User: What surface does this nanobody cover on its target, a DsrH/TusB family sulfur metabolism protein from an unclassified Psychrosphaera?

Target sequence: MTTTNSLHILFTSDQWNNVKQLLSSGDKVVFTQDAVYRLPTIKPIDNISFFARELDCSARHIRENEHFEMINDLQWVEFCESANNILSW

Starting binder: QVQLVESGGGVVQPGRSLRLSCAASGSGFSILQMGWYRQAPGKQRELVASIVVPGGSTNYADSVKGRFTISRDNSKNTMYLQMNSLKPEDTAVYYCYALVSFRSTGPPAEARLYWGQGTQVTVSS

Here is the predicted structure of the unmutated complex.
């Protein structure tokens, strides 16, 4: 398979380098909990969508930037419902 | 296989309280997030409350803040929704959901979203 609809959910900041090696075109990555601390340094990757859980960013004072979109828990659940598979990190 | 079973619904008068439970059964998984949606006849589902298990972060709809409290018993894979000061507007079928992570030898782990069958809450004089 050359294209997937995988949803990668990160809960800690130390897994991002491993996630990057498994991304396929069309994947979504959601940063949650302490993983949001990686967002200030994240760089765009072609055909990969980056998101962050809004409440986790607010609690940790992470500012929005052009490389990711903040999502609420309603959008979070919709992402989980629509994904072909979900991987937690 | 994971199953979610809701309980605790019923018919109550305005101003009274109910406590909903959602039990996740099965083995070989852990809970990442749980929550409650509700749906009244002819309306879209709306998020009522959620809890992310790592860190315990909670979220509530504005319409229930201060009246509803979500909590969890980690040892039983059971989530609770304490609903105080109930209003006729709270009448709906309440559905629990859970995002679970299946045990693996290390990151990443497969996760999946499950829904309960719903429990009716009716607030009527």
């Amino acid at each position: 398979m050359t294209t997937t609809n995988s949803l990668h959910i990160l809960f800690t900041s130390d897994q991002w380098n491993n996630v990057k090696q498994l991304l396929s075109s069309g994947d979504k990555v959601v940063f949650t909990q302490d993983a949001v601390y990686r967002l200030p340094t994240i760089k765009p990757i072609d055909n990969i969508s980056f998101f962050a859980r809004e409440l986790d960013c607010s609690a940790r004072h992470i500012r929005e930037n052009e490389h990711f979109e903040m999502i609420n828990d309603l959008q979070w659940v919709e992402f989980c419902e629509s994904a072909n598979n979900i991987l937690s990190w | 296989q994971v199953q979610l079973v809701e309980s605790g619904g019923g018919v109550v008068q305005p101003g009274r309280s109910l406590r909903l439970s959602c039990a996740a059964s099965g083995s070989g998984f852990s809970i990442l997030q749980m929550g409650w949606y509700r749906q009244a006849p002819g309306k879209q589902r709306e998020l009522v409350a959620s809890i992310v298990v790592p860190g315990g972060s909670t979220n509530y709809a504005d319409s229930v803040k201060g009246r509803f409290t979500i909590s969890r018993d980690n040892s039983k894979n059971t989530m609770y929704l304490q609903m105080n000061s109930l209003k006729p507007e709270d009448t709906a079928v309440y559905y629990c959901y859970a995002l679970v992570s299946f045990r693996s030898t290390g990151p990443p782990a497969e996760a999946r979203l499950y829904w309960g069958q719903g429990t009716q809450v009716t607030v009527s004089s």

Reply: It covers a helical face that includes target Asp73, Trp76, Val77 and Glu81, a patch around Phe11 and Arg53, and the strand from Ile86 to Trp89, which pairs with the backbone of the binder's CDR3 loop. All structures and effects on binding here are computed rather than measured. Numbering is sequential along each chain, with no antibody scheme.

User: The first candidate is Pro54→Leu in CDR2. The proline rests against target Phe11, and its backbone hydrogen-bonds to target Gln33. Does the mutation loosen the binder's hold?

Reply: Yes, the predicted hold is reduced. Leucine only grazes target Gln33, and binder Ser57 loses its hydrogen bond to target Arg53. Proline's rigidity may help shape this loop, and it stays.

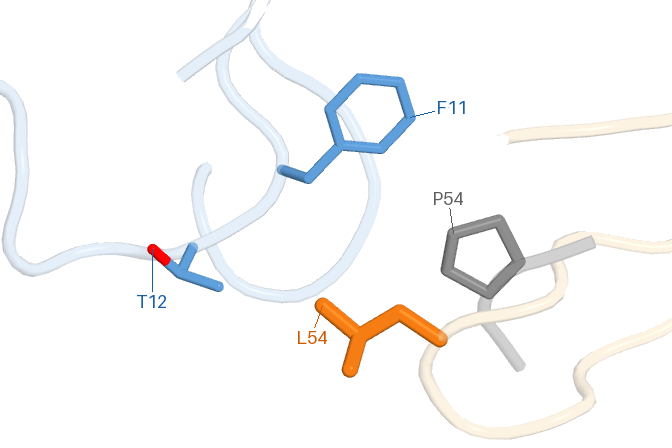
Pro54→Leu is shown near target Phe11 and Thr12, with the old side chain gray, the new one orange and target residues blue. Here and below, any dashes link polar atoms that lie close in one sampled model; a bond that most other predictions lack is treated as absent in the text.

User: In CDR3, Leu99 touches target Trp76 and Cys80. Does Leu99→Tyr bind more tightly than the running best, still the starting design?

Reply: No, predicted binding is far weaker. Tyrosine additionally reaches target Ile9, Phe11 and Ile86, but CDR2 loses contacts with target Phe11 and Arg53. The larger ring may disturb how the binder sits.

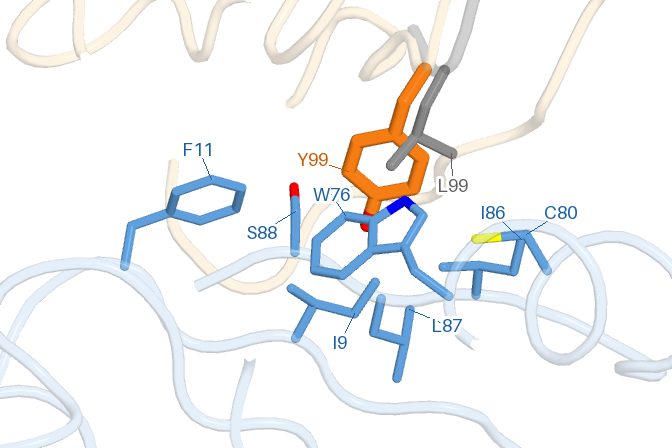
Leu99→Tyr is shown with target Ile9, Phe11, Trp76, Cys80 and Ile86.

User: Ser50 in CDR2 hydrogen-bonds to target Asp73. True or false: Ser50→Lys weakens binding.

Reply: True, and by a large margin in the prediction. Lysine might seem suited to an aspartate, but this candidate cannot be placed reliably on the target. Lack of room for the long side chain is only a guess.

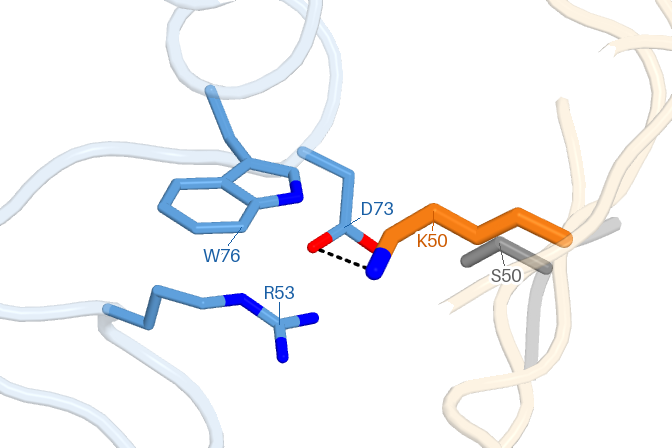
Ser50→Lys is shown with target Arg53, Asp73 and Trp76.

User: Next come Gln33→Glu in CDR1 and Val52→Arg in CDR2. The glutamine touches and hydrogen-bonds to target Trp76, while the valine lies against target Arg53. Does the pair reduce the hold?

Reply: No, the modelled hold becomes firmer, making this the running best. Binder Glu33 keeps the hydrogen bond and adds a salt bridge to target Arg53. Binder Arg52 bridges to target Asp56 and touches Leu55, though it sits near Arg53's like charge. The new charge pairs plausibly outweigh contacts lost by binder Ser50 and Pro54, but this candidate alone cannot divide the credit.

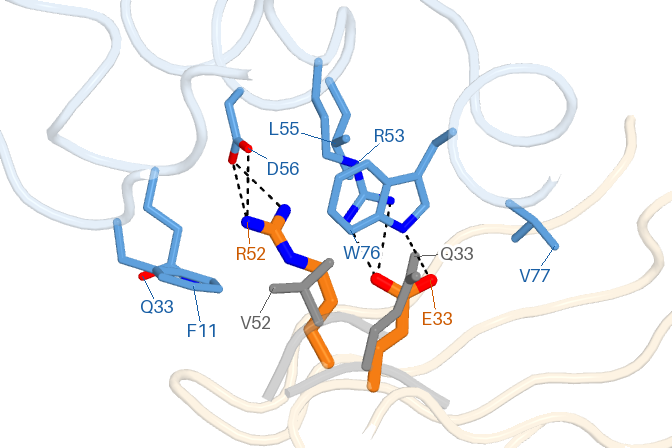
Gln33→Glu and Val52→Arg are shown with target residues including Arg53, Leu55, Asp56 and Trp76.

User: Does Glu33→Trp, replacing that partner of target Arg53 and Trp76, bind more tightly than the running best?

Reply: No, computed binding is weaker. Tryptophan leans on target Trp76 but makes neither the salt bridge nor the hydrogen bond, which suggests that bulk cannot replace those polar links.

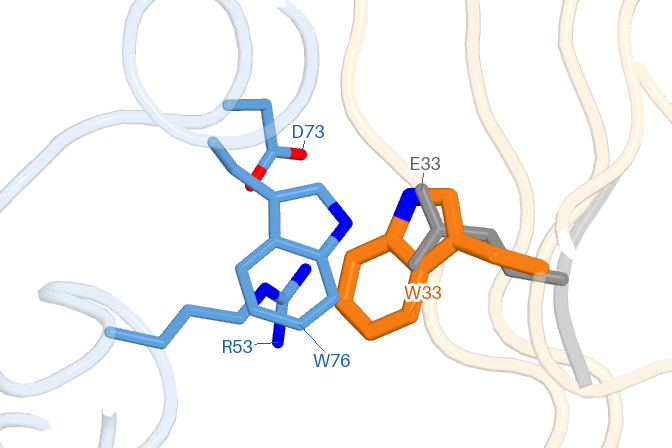
Glu33→Trp is shown with target Arg53, Asp73 and Trp76.

User: Pro107 in CDR3 sits against target Gln15 and Trp89. True or false: Pro107→Lys makes a weaker binder.

Reply: False; predicted binding barely shifts. Lysine keeps both contacts and hydrogen-bonds to the backbone of target Trp89, a gain perhaps offset by greater flexibility. The mutation is not carried forward.

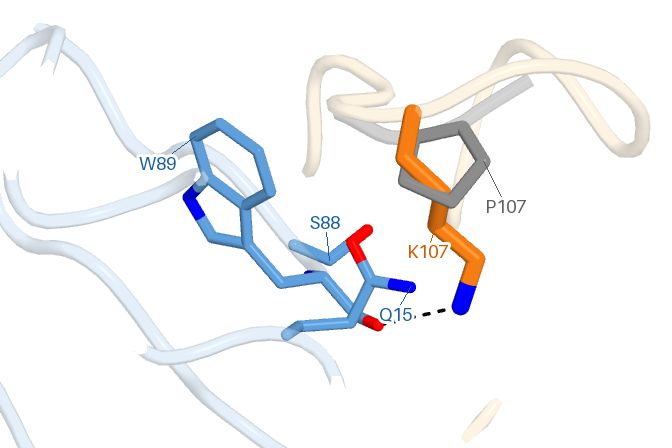
Pro107→Lys is shown with target Gln15, Ser88 and Trp89.

User: Also in CDR3, Tyr97 touches target Val77, and Pro108 nestles among target Leu22, Leu87 and Trp89. Do Tyr97→Met and Pro108→Thr together loosen the hold?

Reply: No, the expected hold is about the same. Methionine only brushes target Val77, and threonine retains just Trp89. New contacts from binder Asn59 and Leu113 may compensate for these and other losses. Neither mutation is kept.

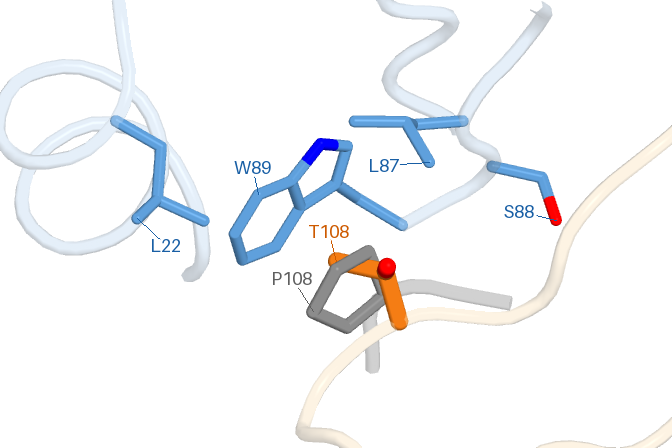
Pro108→Thr is shown with target Leu22, Leu87, Ser88 and Trp89.

User: Does Pro108→Leu alone, in that same hydrophobic patch, bind more tightly than the running best?

Reply: No, modelled binding is weaker. Leucine keeps target Leu87 and Trp89 but misses Leu22, and binder Pro107 comes off Trp89. Since the smaller threonine is tolerated in its pair, shape may matter more here than hydrophobicity.

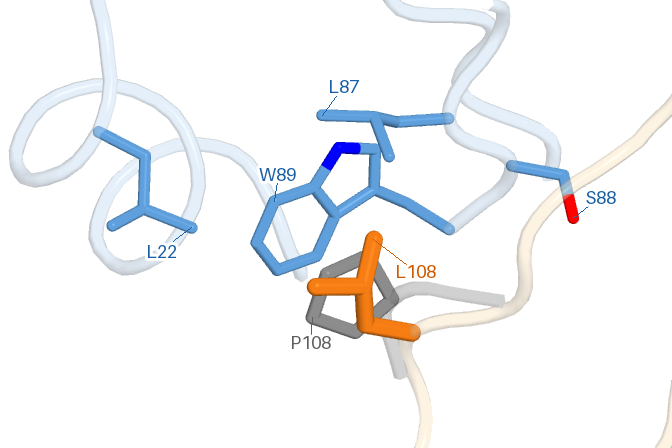
Pro108→Leu is shown with target Leu22, Leu87, Ser88 and Trp89.

User: Binder Arg52 pairs with target Asp56, touches Leu55 and lies near Arg53. True or false: Arg52→Thr weakens binding.

Reply: False; computed binding hardly moves, although threonine merely skims target Gln33. Relief from charge repulsion may balance the lost salt bridge. Arginine stays, but this hints that binder Glu33 drives the earlier gain.

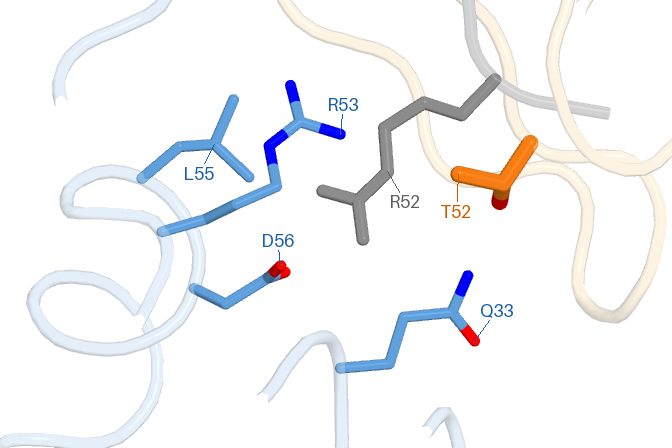
Arg52→Thr is shown with target Gln33, Arg53, Leu55 and Asp56.

User: In CDR3, Tyr97 contacts target Val77, and Arg112 grazes target Ile86. Do Tyr97→Arg and Arg112→Trp reduce the hold?

Reply: Yes, the predicted hold drops sharply. The new arginine still meets target Val77, while tryptophan only brushes Asn84 and Ile86. Binder Arg45 loses its salt bridge to target Glu81, and binder Tyr37 and Trp115 lose packing. A disturbed framework contact patch seems likely, though neither mutation can be blamed alone.

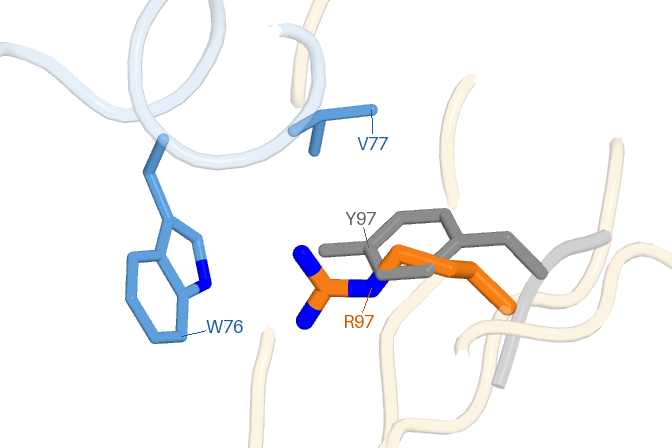
Tyr97→Arg is shown with target Trp76 and Val77.

User: Gly55 in CDR2 has no stable contact with the target. Does Gly55→Arg bind more tightly than the running best?

Reply: Yes, it is predicted to bind more tightly and is carried forward. The arginine finds no consistent partner either. Binder Tyr37 gains a hydrogen bond to the backbone of target Asp73, but that also appears in candidates that make no difference, so the contacts do not explain the gain.

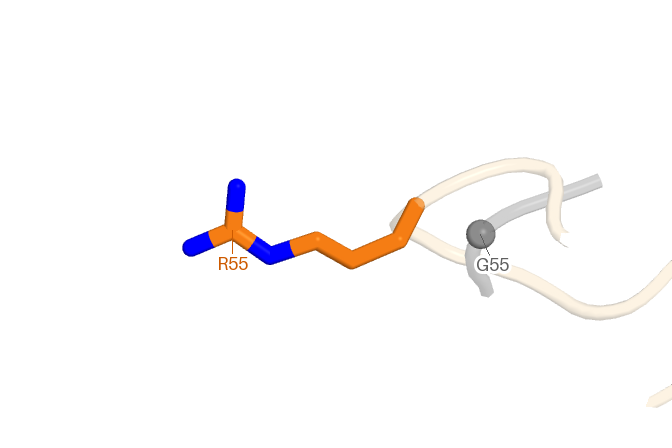
Gly55→Arg is shown with no target residue close enough to draw.

User: Leu32 in CDR1 rests on target Phe11. True or false: Leu32→Val makes a weaker binder.

Reply: True, modelled binding becomes weaker. Valine still touches target Phe11, so the contacts give no clear reason; the shorter side chain may fit less snugly.

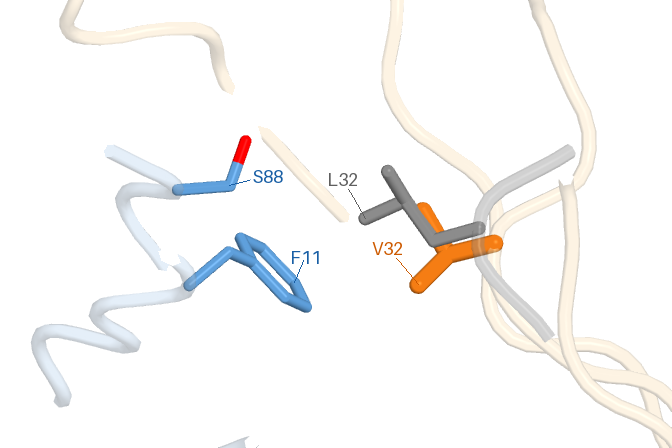
Leu32→Val is shown with target Phe11 and Ser88.

User: Ser101 in CDR3 hydrogen-bonds to target Ser88. Does Ser101→Ala loosen the hold?

Reply: No, the computed hold is essentially unaffected. Alanine scarcely reaches target Ser88, while binder Gln44 picks up target Leu74. The hydrogen bond appears dispensable, though serine stays.

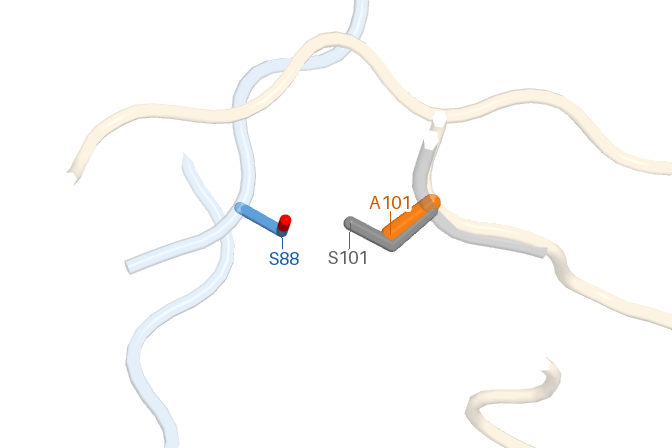
Ser101→Ala is shown with target Ser88.

User: Glu110 in CDR3 lightly touches target Ile86 and Leu87. Does Glu110→Val bind more tightly than the running best?

Reply: No, binding is expected to be weaker. Valine touches them just as lightly, and binder Glu33 and Ser101 lose their hydrogen bonds to target Trp76 and Ser88, respectively. The effect may be indirect, through the loop's position.

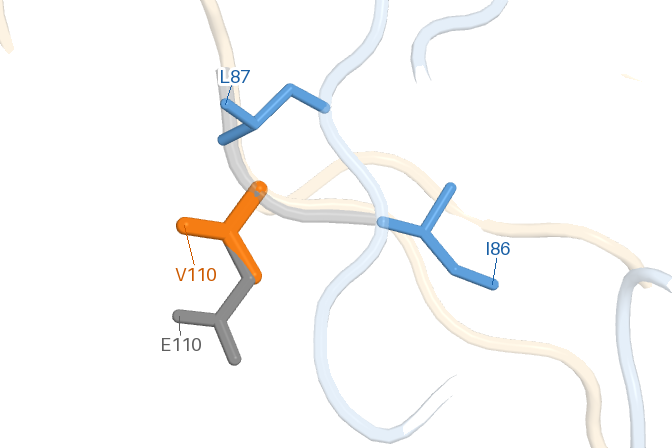
Glu110→Val is shown with target Ile86 and Leu87.

User: Binder Glu33 links to target Arg53 and Trp76. True or false: the reversal Glu33→Gln weakens binding.

Reply: True, predicted binding becomes far weaker, and no reliable bound arrangement emerges. Glutamine is similar in size but neutral, which points to the negative charge facing target Arg53 as the important feature.

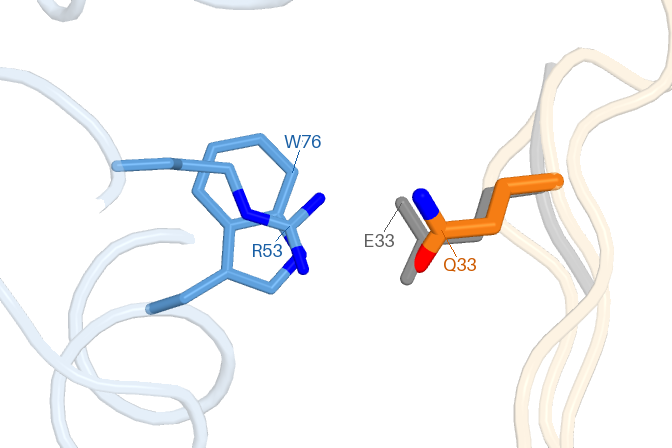
The Glu33→Gln variant is laid onto the earlier design's pose, with target Arg53 and Trp76.

User: Does Ser101→Lys, replacing the serine bonded to target Ser88, reduce the hold?

Reply: No, the modelled hold is much the same. Like alanine, lysine only grazes target Ser88, and binder Gln44 gains target Leu74. The position seems tolerant of size and charge, and the running best stands.

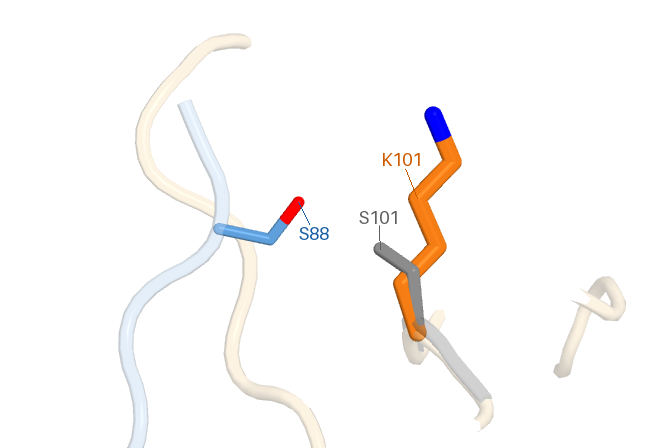
Ser101→Lys is shown with target Ser88.

User: Binder Arg52 now bridges to target Asp56 while lying near target Arg53 and Arg60. Does Arg52→Tyr bind more tightly?

Reply: Yes, predicted binding is tighter, and this becomes the running best. Tyrosine settles against target Phe11 and Gln33. Binder Tyr37 and Gln44 gain packing, while binder Asn59 and Ser101 lose hydrogen bonds. Threonine also removes the charge, without benefit in an earlier background, so the ring's packing probably matters beyond any relief of repulsion.

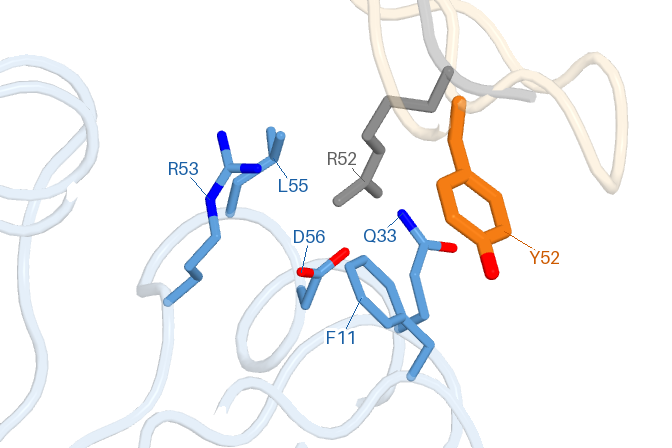
Arg52→Tyr is shown with target Phe11, Gln33, Arg53, Leu55 and Asp56.

User: Ala111 in CDR3 touches target Ile86, and their backbones share a hydrogen bond. True or false: Ala111→Leu makes a weaker binder.

Reply: True, computed binding weakens. Leucine keeps both interactions and adds target Phe11 and Ser88, so the contacts do not account for the loss. Its bulk might strain the strand pairing.

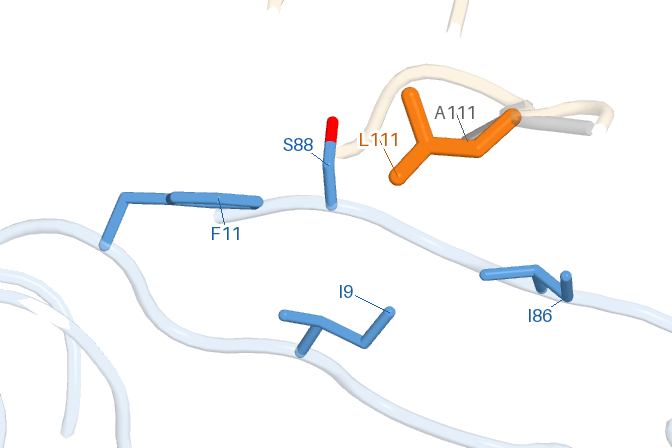
Ala111→Leu is shown with target Ile9, Phe11, Ile86 and Ser88.

User: Binder Leu32 meets target Phe11, and Leu113 in CDR3 lies on target Val77 and Cys80. Do Leu32→Phe and Leu113→Val loosen the hold?

Reply: Yes, the predicted hold is reduced. Phenylalanine still meets target Phe11, while valine keeps Cys80 but trades Val77 for Glu81. Either replacement could fit less well than leucine; their effects cannot be separated.

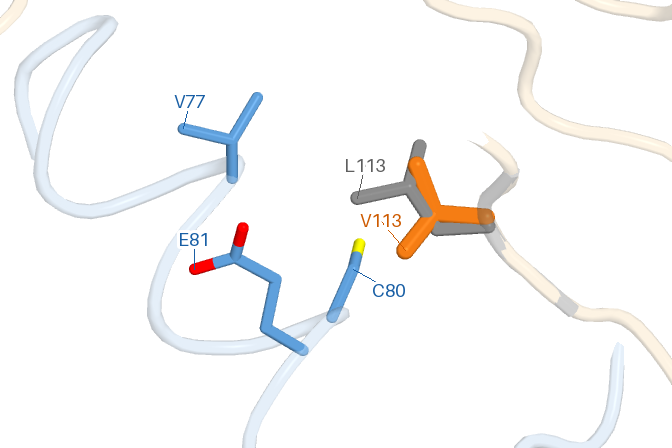
Leu113→Val is shown with target Val77, Cys80 and Glu81.

User: Which design is best overall?

Reply: The one carrying Gln33→Glu, Val52→Tyr and Gly55→Arg, which is predicted to bind far better than the start and has a confidently modelled interface. In this complex, binder Arg55 forms a salt bridge with target Asp34, though it also lies near target Arg60.

Final sequence: QVQLVESGGGVVQPGRSLRLSCAASGSGFSILEMGWYRQAPGKQRELVASIYVPRGSTNYADSVKGRFTISRDNSKNTMYLQMNSLKPEDTAVYYCYALVSFRSTGPPAEARLYWGQGTQVTVSS

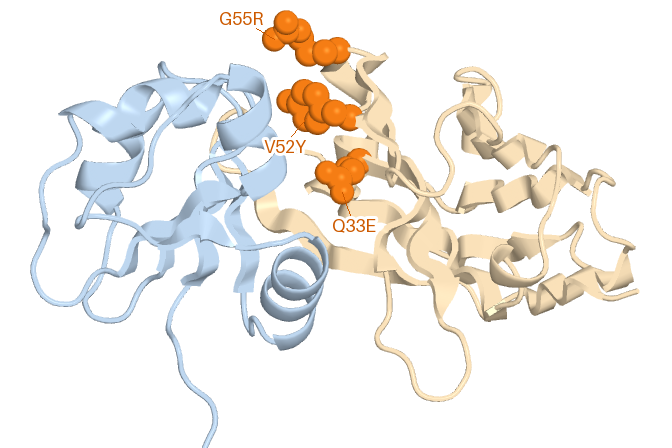
The whole final complex is shown with the target pale blue, the binder pale orange and side chains that differ from the start as orange spheres.

User: What does this target want from a binder?

Reply: The predictions favor a negative charge at binder position 33, facing target Arg53 and Trp76, and an aromatic ring at 52, against target Phe11 and Gln33. They also favor arginine at 55, for less certain reasons.

In CDR3, they favor keeping small alanines at 109 and 111, whose backbones pair with target Ser88 and Ile86, and a compact residue such as proline at 108. Binder Leu99 and Leu113, with framework Tyr37 and Trp115, cover the helix around target Trp76 and Val77, while binder Arg45 pairs with target Glu81. Binder Leu32 and Pro54 are best retained, whereas positions 101 and 107 tolerate the replacements tried.

The predictions argue against lysine at binder position 50, valine at 110, losing the charge at 33, and combining arginine at 97 with tryptophan at 112. They also disfavor extra bulk at 99 or 111, where touching more of the target comes with weaker computed binding.